# Mutating an antibody against Cas2

The starting design is an antibody Fv that sits on a largely helical face of the bacterial CRISPR-associated endoribonuclease Cas2. All structures and binding effects here are computed, and none has been measured.

Target: MFIVVSYDIKEDNRRLKVFKTLKNFGQWVQFSVFECNLSKIDYLKMRARLEELIKPEEGDSIRFYFLCEIDIKKIERIGGTQPLPEEAIIL

Starting design: VH: QITLKESGPTLVKPTQTLTLTCTVSGFSLTDDGVNWIRQPPGKALEWLGVIKVVGNTNYNAAFMSRLTITKDNSKNQVVLTMNNMDPVDTATYYCAREYFPTFDDPIDYWGQGTLVTVSS VL: DIQMTQSPSSLSASVGDRVTITCKASQDIFKDAAWYQQKPGKAPKLLIYDTSNRHTGVPDRFSGSGYGTDFTFTISSLQPEDIATYFCQQDYLPSATFGQGTKLEIK

The two are predicted to dock like this:
């Protein structure tokens, strides 16, 4: 599954923990945006960890954009970090 | 009980490739990450890199051109490969668990270490 | 990379003394400091993570504090078995870095 994760976390320490959590699951591609290529099981692990961290009542939000193969091929990038290497996805 | 054990000790000649295997027990490589850290004799600890639960890696920039970390979840093994070894790379090499369930991801359990000697 | 600078490099103290070791980060690391104990010929052992949290089985005499760039590790009453080298570590960036160490000896 290819997932773009975008987050808006209000408190600095909580935001750092969300960032560190996402580093376990994907590639940081720009400010508050990750690209992840995960099995369903690993996605559920990521989601559970993020749900435990965030405080929606304080204004925290996370968006998950699930892209099919056709949409992945249409991604256009100007500057920034490259997508996850295929070797990391295989592992 | 959580354990990590590095293969070795190892004697390597300059320019050769080092391969170390870390065998883990008491936890699954699908649940926690594994770091490689080295310590030259009488010197500070030097972090080499980490392999995370989903197989993504982060490397120390000073080593990333010659360093590879891989794993086999079913064999409970993490493998460090370091190319083009030099006498300054002589050190004790440790594998250590990154405890994923905490949001701070501390390096909590270390292997006993293995001495790698690089000399002619 | 984030530099972690420890002070002092070595320290002598008597059994029962309060021992303090400091660590300064080259940039703000919030609360992402850890402390390790290493006895001669042994692997490091995690004592403190997230600045002040004691790892499982670590005695109460070990404590940590700090925020931002300035961190402190304290042994409230030094015991003979506490002879070791102590390291701080930043866990703020994925590229972990360690302090140079503080060697603790008994007078």
């Amino acid at each position: 599954m290819f997932i773009v994760v975008s987050y808006d976390i209000k408190e600095d320490n909580r935001r750092l923990k969300v960032f560190k959590t996402l580093k376990n699951f994907g590639q940081w591609v720009q400010f508050s945006v990750f690209e992840c290529n995960l099995s369903k099981i690993d996605y559920l692990k990521m989601r559970a960890r993020l749900e435990e961290l965030i405080k929606p009542e304080e204004g925290d939000s996370i968006r998950f954009y699930f892209l099919c193969e056709i949409d992945i091929k249409k991604i256009e990038r100007i500057g920034g970090t490259q997508p996850l290497p295929e070797e990391a996805i295989i592992l | 009980q959580i354990t990590l054990k590095e293969s070795g000790p190892t004697l390597v000649k300059p320019t050769q490739t080092l391969t170390l295997t870390c065998t883990v027990s008491g936890f699954s490589l699908t649940d926690d990450g594994v770091n490689w850290i080295r310590q030259p004799p009488g010197k500070a600890l030097e972090w080499l890199g980490v392999i995370k639960v989903v197989g993504n890696t982060n490397y120390n920039a000073a080593f990333m051109s010659r360093l590879t970390i891989t794993k086999d979840n079913s064999k409970n093994q993490v493998v460090l490969t370091m190319n083009n070894m030099d006498p300054v790379d002589t050190a004790t090499y440790y594998c250590a668990r990154e405890y994923f369930p905490t949001f701070d991801d501390p390096i909590d359990y270390w292997g006993q270490g293995t001495l790698v000697t690089v000399s002619s | 990379d984030i530099q972690m600078t420890q002070s002092p490099s070595s320290l002598s103290a008597s059994v029962g003394d309060r021992v303090t070791i400091t660590c300064k980060a080259s940039q703000d690391i919030f609360k992402d400091a850890a402390w390790y104990q290493q006895k001669p010929g042994k692997a490091p052992k995690l004592l403190i993570y997230d600045t002040s949290n004691r790892h499982t089985g670590v005695p109460d005499r070990f404590s940590g504090s700090g925020y931002g760039t300035d961190f402190t590790f304290t042994i409230s009453s030094l015991q003979p078995e506490d002879i070791a080298t102590y390291f701080c570590q930043q866990d703020y960036l994925p590229s972990a870095t360690f302090g140079q160490g503080t060697k603790l000896e008994i007078k």

Numbering is sequential along each chain. Antibody residues are marked heavy or light, and unmarked residues belong to Cas2. The heavy chain lies against Asn24, Phe25 and Arg49, while the light chain reaches Asp12, Leu16 and Lys20. Each mutant is built on and compared with the template, the best design so far.

## Heavy Glu98Ala + light Asp32Leu

Heavy Glu98 grazes Asn24, and light Asp32 forms a salt bridge with Lys20. What happens without both acids?

The mutant ranks lower and cannot be placed reliably on Cas2. Leucine cannot pair with the lysine's charge, a plausible cause, although neither mutation is tested alone.

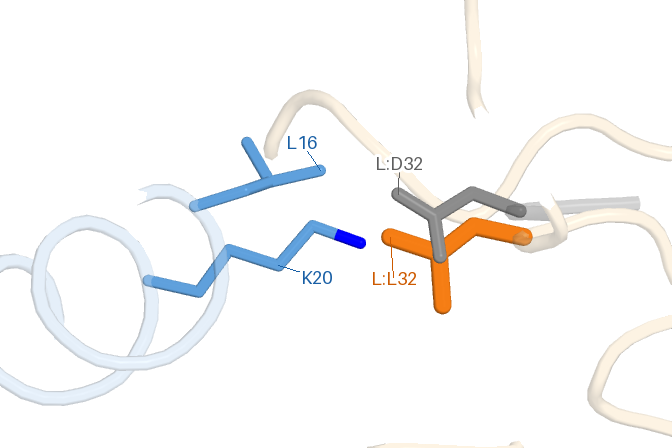
Light Asp32Leu is overlaid on the template's pose near Leu16 and Lys20, with the old side chain gray, the new orange and target residues blue. Here and below, any dashes link polar atoms that lie close in one sampled model; the discussion ignores those that don't recur across predictions.

## Heavy Pro101Asp + heavy Phe103Asp

The backbone of heavy Pro101 hydrogen-bonds to Arg49, and heavy Phe103 rests against Arg49, Glu52 and Leu53. Do two aspartates suit this patch?

The pair is predicted to impair binding. No dependable pose emerges to show why.

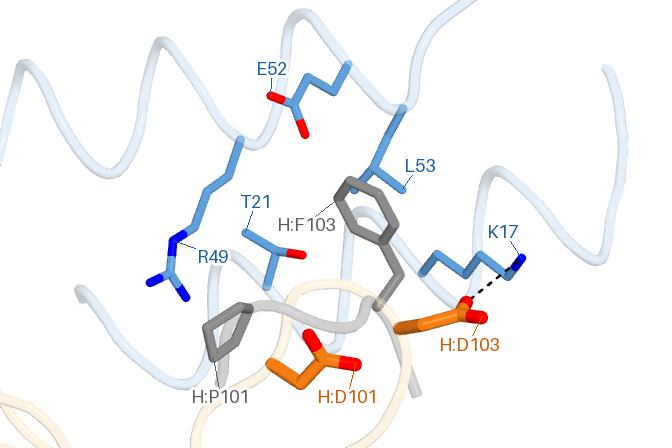
Heavy Pro101Asp + heavy Phe103Asp appear near Arg49, Glu52 and Leu53.

## Heavy Pro101Gly

Heavy Pro101 bonds to Arg49 through its backbone. How does flexible glycine compare?

The predicted effect is positive, and the mutant becomes the template. Glycine only brushes Arg49, so contacts do not explain the gain. Removing the ring may let CDR-H3 settle with less strain.

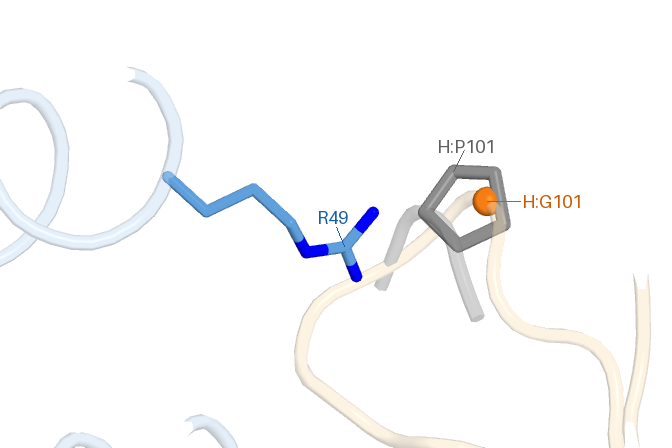
Heavy Pro101Gly is shown beside Arg49.

## Heavy Phe100Ser

Heavy Phe100 nestles against Asn24, Phe25 and Arg49, with a backbone hydrogen bond to the arginine. Can a small polar residue stand in?

The predicted loss is large, and the pose becomes uncertain. Serine could offer the same backbone bond, so the missing ring is probably responsible.

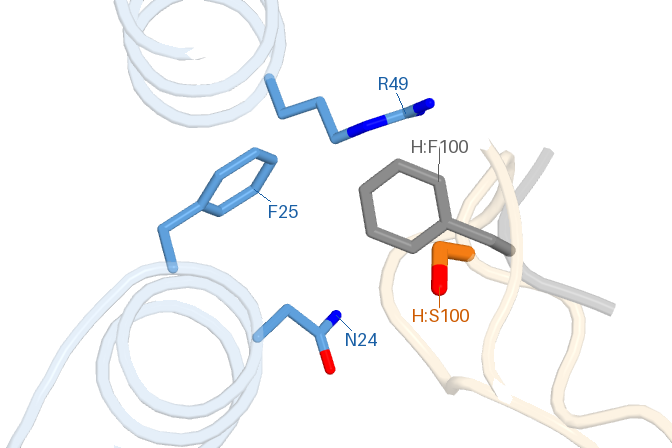
Heavy Phe100Ser is shown with Asn24, Phe25 and Arg49.

## Heavy Asp105Gln + light Pro94Leu

Heavy Asp105 hydrogen-bonds to Asn24, while light Pro94 just reaches Phe19. What do longer side chains do?

They bring a predicted gain, and both enter the template. Glutamine keeps the Asn24 bond and adds one to the Lys20 backbone. Leucine lies against Phe19 and Trp28, aromatic partners suited to a hydrophobic residue. Either mutation, or both, could account for the result.

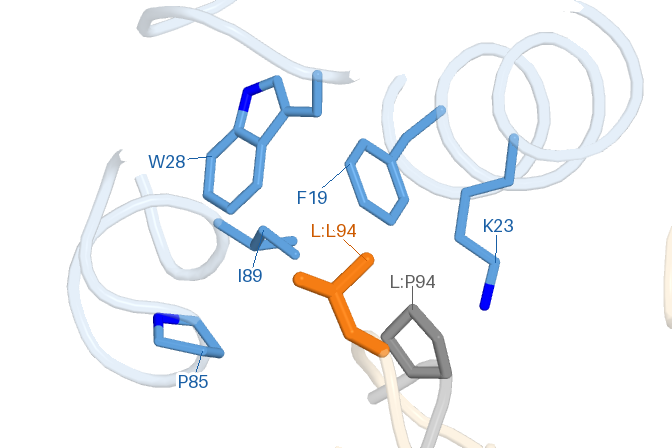
Light Pro94Leu appears near Phe19 and Trp28, with the old binder overlaid on the new pose.

## Heavy Gln105Asp + light Leu93Glu

Heavy Gln105 bonds to Asn24 and the Lys20 backbone. Light Leu93 touches Ile89 and bonds through its backbone to Lys23. How do acids fare here?

The combination is predicted to be deleterious. The Asn24 and Lys23 bonds survive, but the Ile89 contact and the bond to the Lys20 backbone go. The pose shifts, and light Asp91 also releases Lys20. The acids probably replace neither glutamine's hydrogen-bond donor nor leucine's nonpolar surface.

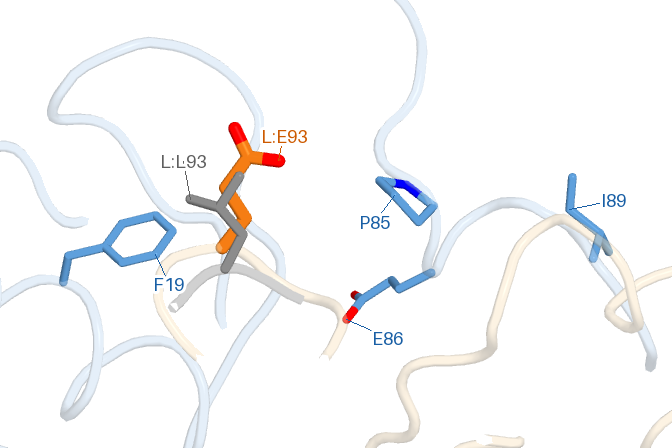
Light Leu93Glu is shown with Phe19, Pro85, Glu86 and Ile89.

## Heavy Gly33Pro + heavy Phe103Asp

Heavy Gly33 has no lasting contact with Cas2, and heavy Phe103 now spans Lys17, Arg49, Glu52 and Leu53. What follows from stiffening one site and charging the other?

The mutant ranks higher and becomes the template. Aspartate forms a salt bridge with Lys17, and proline grazes Asn24. In CDR-H2, heavy Val53 meets Asn24, while heavy Lys52 and heavy Asn56 gain bonds to the target backbone. Heavy Gln105 loses its Asn24 bond. Charge pairing and better loop seating may both contribute.

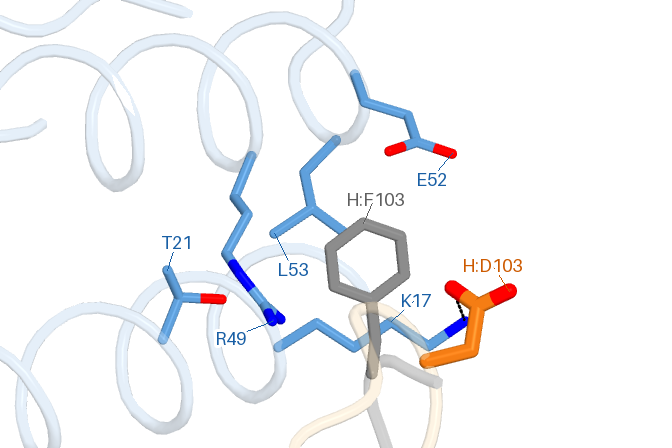
Heavy Phe103Asp appears among Lys17, Arg49, Glu52 and Leu53.

## Heavy Pro33Leu

Heavy Pro33 makes only glancing contact with Asn24. Does its identity matter?

Leucine ranks far lower, though it grazes Asn24 too. Despite new hydrogen bonds elsewhere, packing is lost between heavy Val53 and Asn24, heavy Phe100 and Thr21, and heavy Thr102 and Leu53. This position probably acts by shaping the neighboring loops.

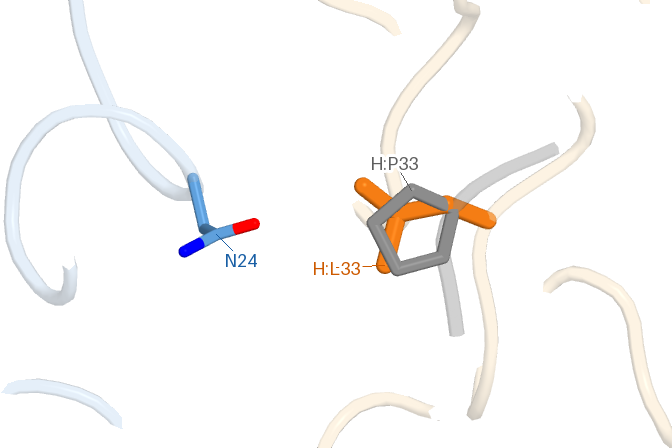
Heavy Pro33Leu is shown beside Asn24.

## Heavy Val53Gly + heavy Phe100His

Heavy Val53 leans on Asn24, and heavy Phe100 contacts Thr21, Asn24, Phe25 and Arg49. Will glycine and a polar ring serve?

The predicted effect is strongly negative, with no trustworthy pose. Both mutations remove nonpolar surface around Asn24, which may be the reason.

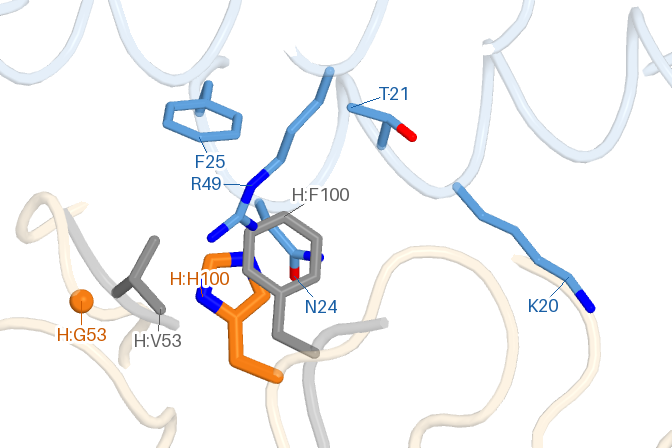
Heavy Val53Gly + heavy Phe100His appear near Thr21, Asn24, Phe25 and Arg49.

## Heavy Pro33Val + heavy Phe100Ser

Heavy Pro33 skims Asn24, while heavy Phe100 sits among Thr21, Asn24, Phe25 and Arg49. How does serine fare with valine alongside?

The result is a large predicted loss, and the placement is unresolved. This matches heavy Phe100Ser alone, leaving valine's share unknown.

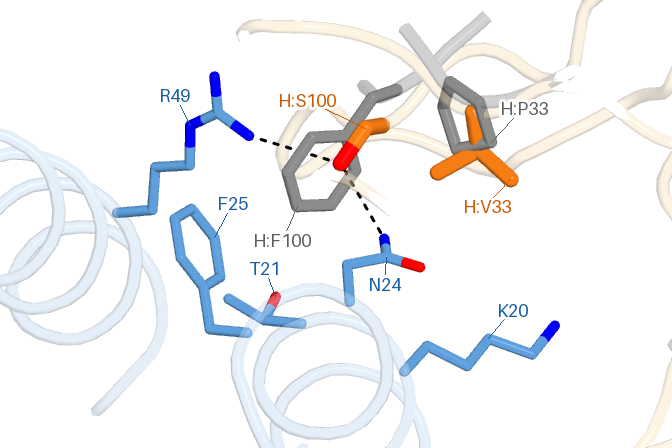
Heavy Pro33Val + heavy Phe100Ser appear near Thr21, Asn24, Phe25 and Arg49.

## Heavy Tyr59Trp + heavy Asp103Phe

Heavy Tyr59 has no consistent target partner, and heavy Asp103 pairs with Lys17. What does more aromatic bulk do?

It is predicted to impair binding. Tryptophan finds no steady partner either. Phenylalanine regains its earlier contacts, and heavy Asp104 takes over the salt bridge. However, the same packing disappears as with heavy Pro33Leu, suggesting less favorably seated loops.

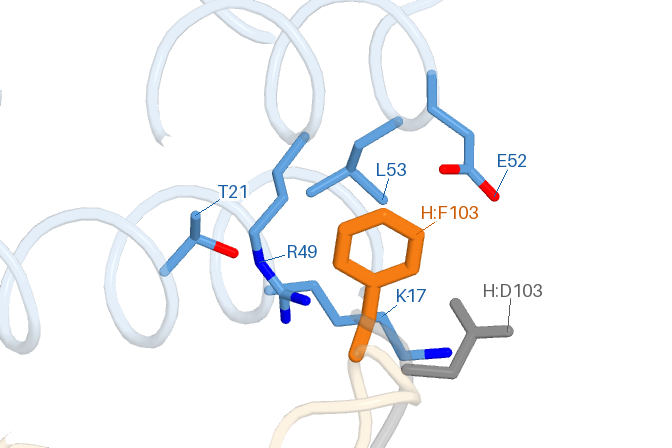
Heavy Asp103Phe is shown with Lys17, Arg49, Glu52 and Leu53.

## Light Gln27Ile

Light Gln27 brushes Glu87 and Ala88. Would a hydrophobic residue change anything?

The mutation is predicted to be neutral and is not kept. Isoleucine rests against Glu87, but a nonpolar contact with a charged residue probably offers little here.

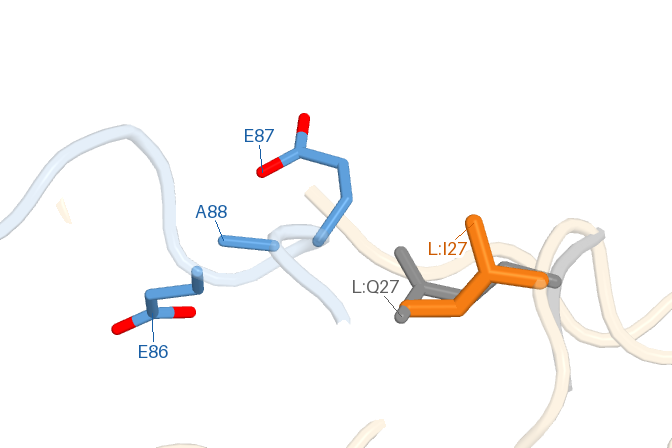
Light Gln27Ile appears beside Glu86, Glu87 and Ala88.

## Heavy Asp103Tyr + light Phe30Leu

Heavy Asp103 pairs with Lys17, and light Phe30 covers Asp12, Asn13 and Leu16. What if one site gains a ring and the other loses one?

The mutant ranks about level, so the template stays. Leucine keeps the same partners. Tyrosine contacts Lys17, Arg49 and Leu53, and hydrogen-bonds to Glu52 and the Arg49 backbone. The pose shifts, and contacts lost at Thr21, Lys23 and Asn24 may offset these additions.

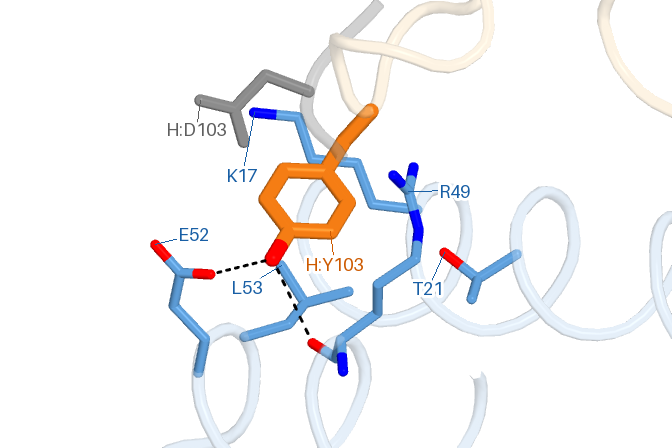
Heavy Asp103Tyr is shown with Lys17, Arg49, Glu52 and Leu53.

## Heavy Lys52Gly + heavy Phe100Leu

Heavy Lys52 lies along Lys23 and Asn24, bonding to the Lys23 backbone. Heavy Phe100 touches Thr21, Asn24, Phe25 and Arg49. Are smaller residues enough?

They are predicted to be strongly deleterious. Glycine scarcely reaches Asn24, and leucine keeps Asn24 and Arg49 but loses Thr21 and Phe25. Thinner packing at either site could explain it.

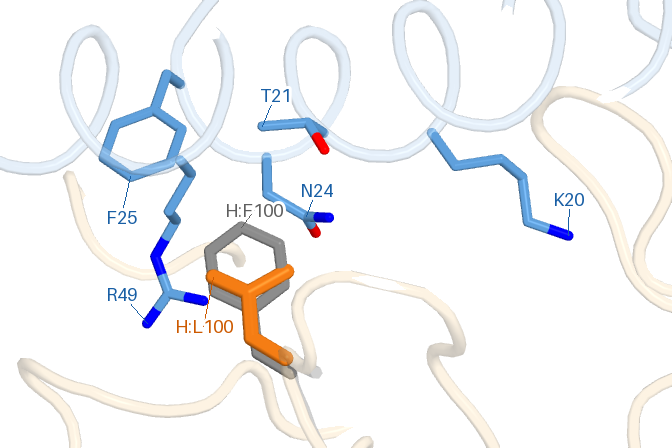
Heavy Phe100Leu appears among Thr21, Asn24, Phe25 and Arg49.

## Heavy Val53Leu + heavy Gly101Thr

Heavy Val53 rests on Asn24, and heavy Gly101 grazes Arg49. How do larger residues compare?

The mutant ranks far lower. Leucine adds Phe25, threonine still grazes Arg49, and heavy Asp31 gains a salt bridge with Lys45, so contacts do not explain the loss. Branched threonine might restrict a loop shape that glycine permits.

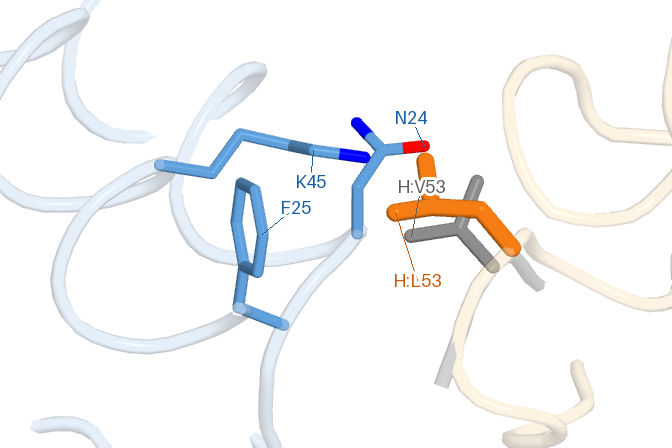
Heavy Val53Leu is shown with Asn24, Phe25 and Lys45.

## Heavy Lys52Arg

Heavy Lys52 contacts Lys23 and Asn24 and bonds to the Lys23 backbone. Does another positive side chain behave differently?

Arginine is predicted to improve binding and joins the template. It keeps the packing and trades the backbone bond for one to Asn24. Its broad guanidinium group may fit well enough to outweigh the nearby like charge of Lys23.

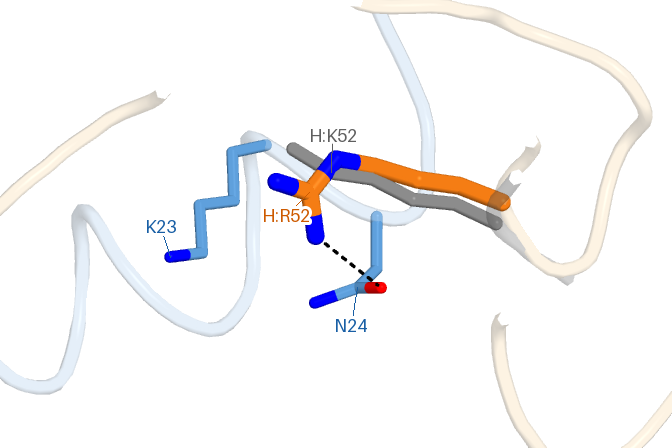
Heavy Lys52Arg appears beside Lys23 and Asn24.

## Heavy Phe100Arg + light Leu93Gly

Heavy Phe100 still meets Thr21, Asn24, Phe25 and Arg49. Light Leu93 now touches Phe19, Trp28 and Leu91, with its backbone bonded to Lys23. What do arginine and glycine bring?

They bring a large predicted loss, despite new light-chain contacts with Glu86. Arginine packs only against Asn24 and sits close to positive Arg49, while glycine retains just the backbone bond. Repulsion and lost hydrophobic contact are both plausible causes.

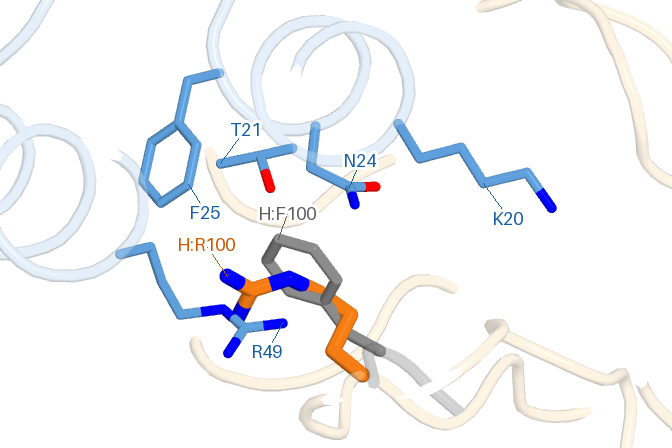
Heavy Phe100Arg is shown with Thr21, Asn24, Phe25 and Arg49.

## What Cas2 wants from a binder

The best design ranks far above the start and carries heavy Gly33Pro + Lys52Arg + Pro101Gly + Phe103Asp + Asp105Gln, with light Pro94Leu.

Final design: VH: QITLKESGPTLVKPTQTLTLTCTVSGFSLTDDPVNWIRQPPGKALEWLGVIRVVGNTNYNAAFMSRLTITKDNSKNQVVLTMNNMDPVDTATYYCAREYFGTDDQPIDYWGQGTLVTVSS VL: DIQMTQSPSSLSASVGDRVTITCKASQDIFKDAAWYQQKPGKAPKLLIYDTSNRHTGVPDRFSGSGYGTDFTFTISSLQPEDIATYFCQQDYLLSATFGQGTKLEIK

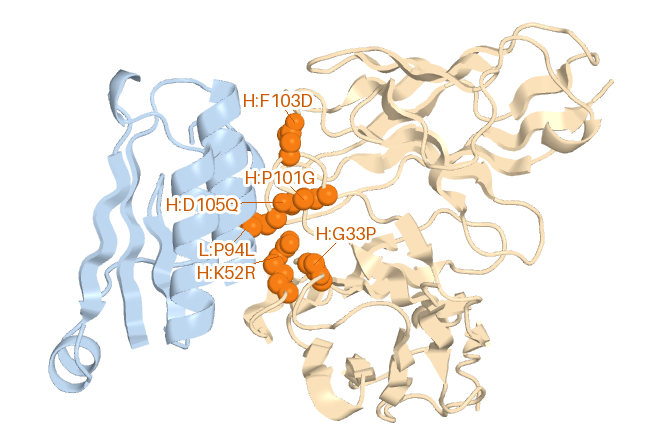
The final complex shows Cas2 in pale blue and the antibody in pale orange, with side chains that differ from the start as orange spheres.

The predictions favor phenylalanine at heavy 100, against Thr21, Asn24, Phe25 and Arg49, since every mutant replacing it ranks far lower. They prefer arginine to lysine at heavy 52, where it bonds to Asn24. Proline at heavy 33 and glycine at heavy 101 are also favored, probably for loop shape.

Paired mutations give less direct support for leucines at light 93 and 94 over Phe19 and Trp28, and for aspartate at light 32 and glutamine at heavy 105 around Lys20. Heavy Asp103 also pairs with Lys20 in the final model, although a mutant with tyrosine there ranks similarly.

The predictions argue against leucine at heavy 33, stripping hydrophobic side chains from the aromatic patches, and adding acids merely because the target has basic residues nearby. Extra contacts alone do not ensure a predicted gain, especially when packing around Thr21 and Asn24 is given up for them.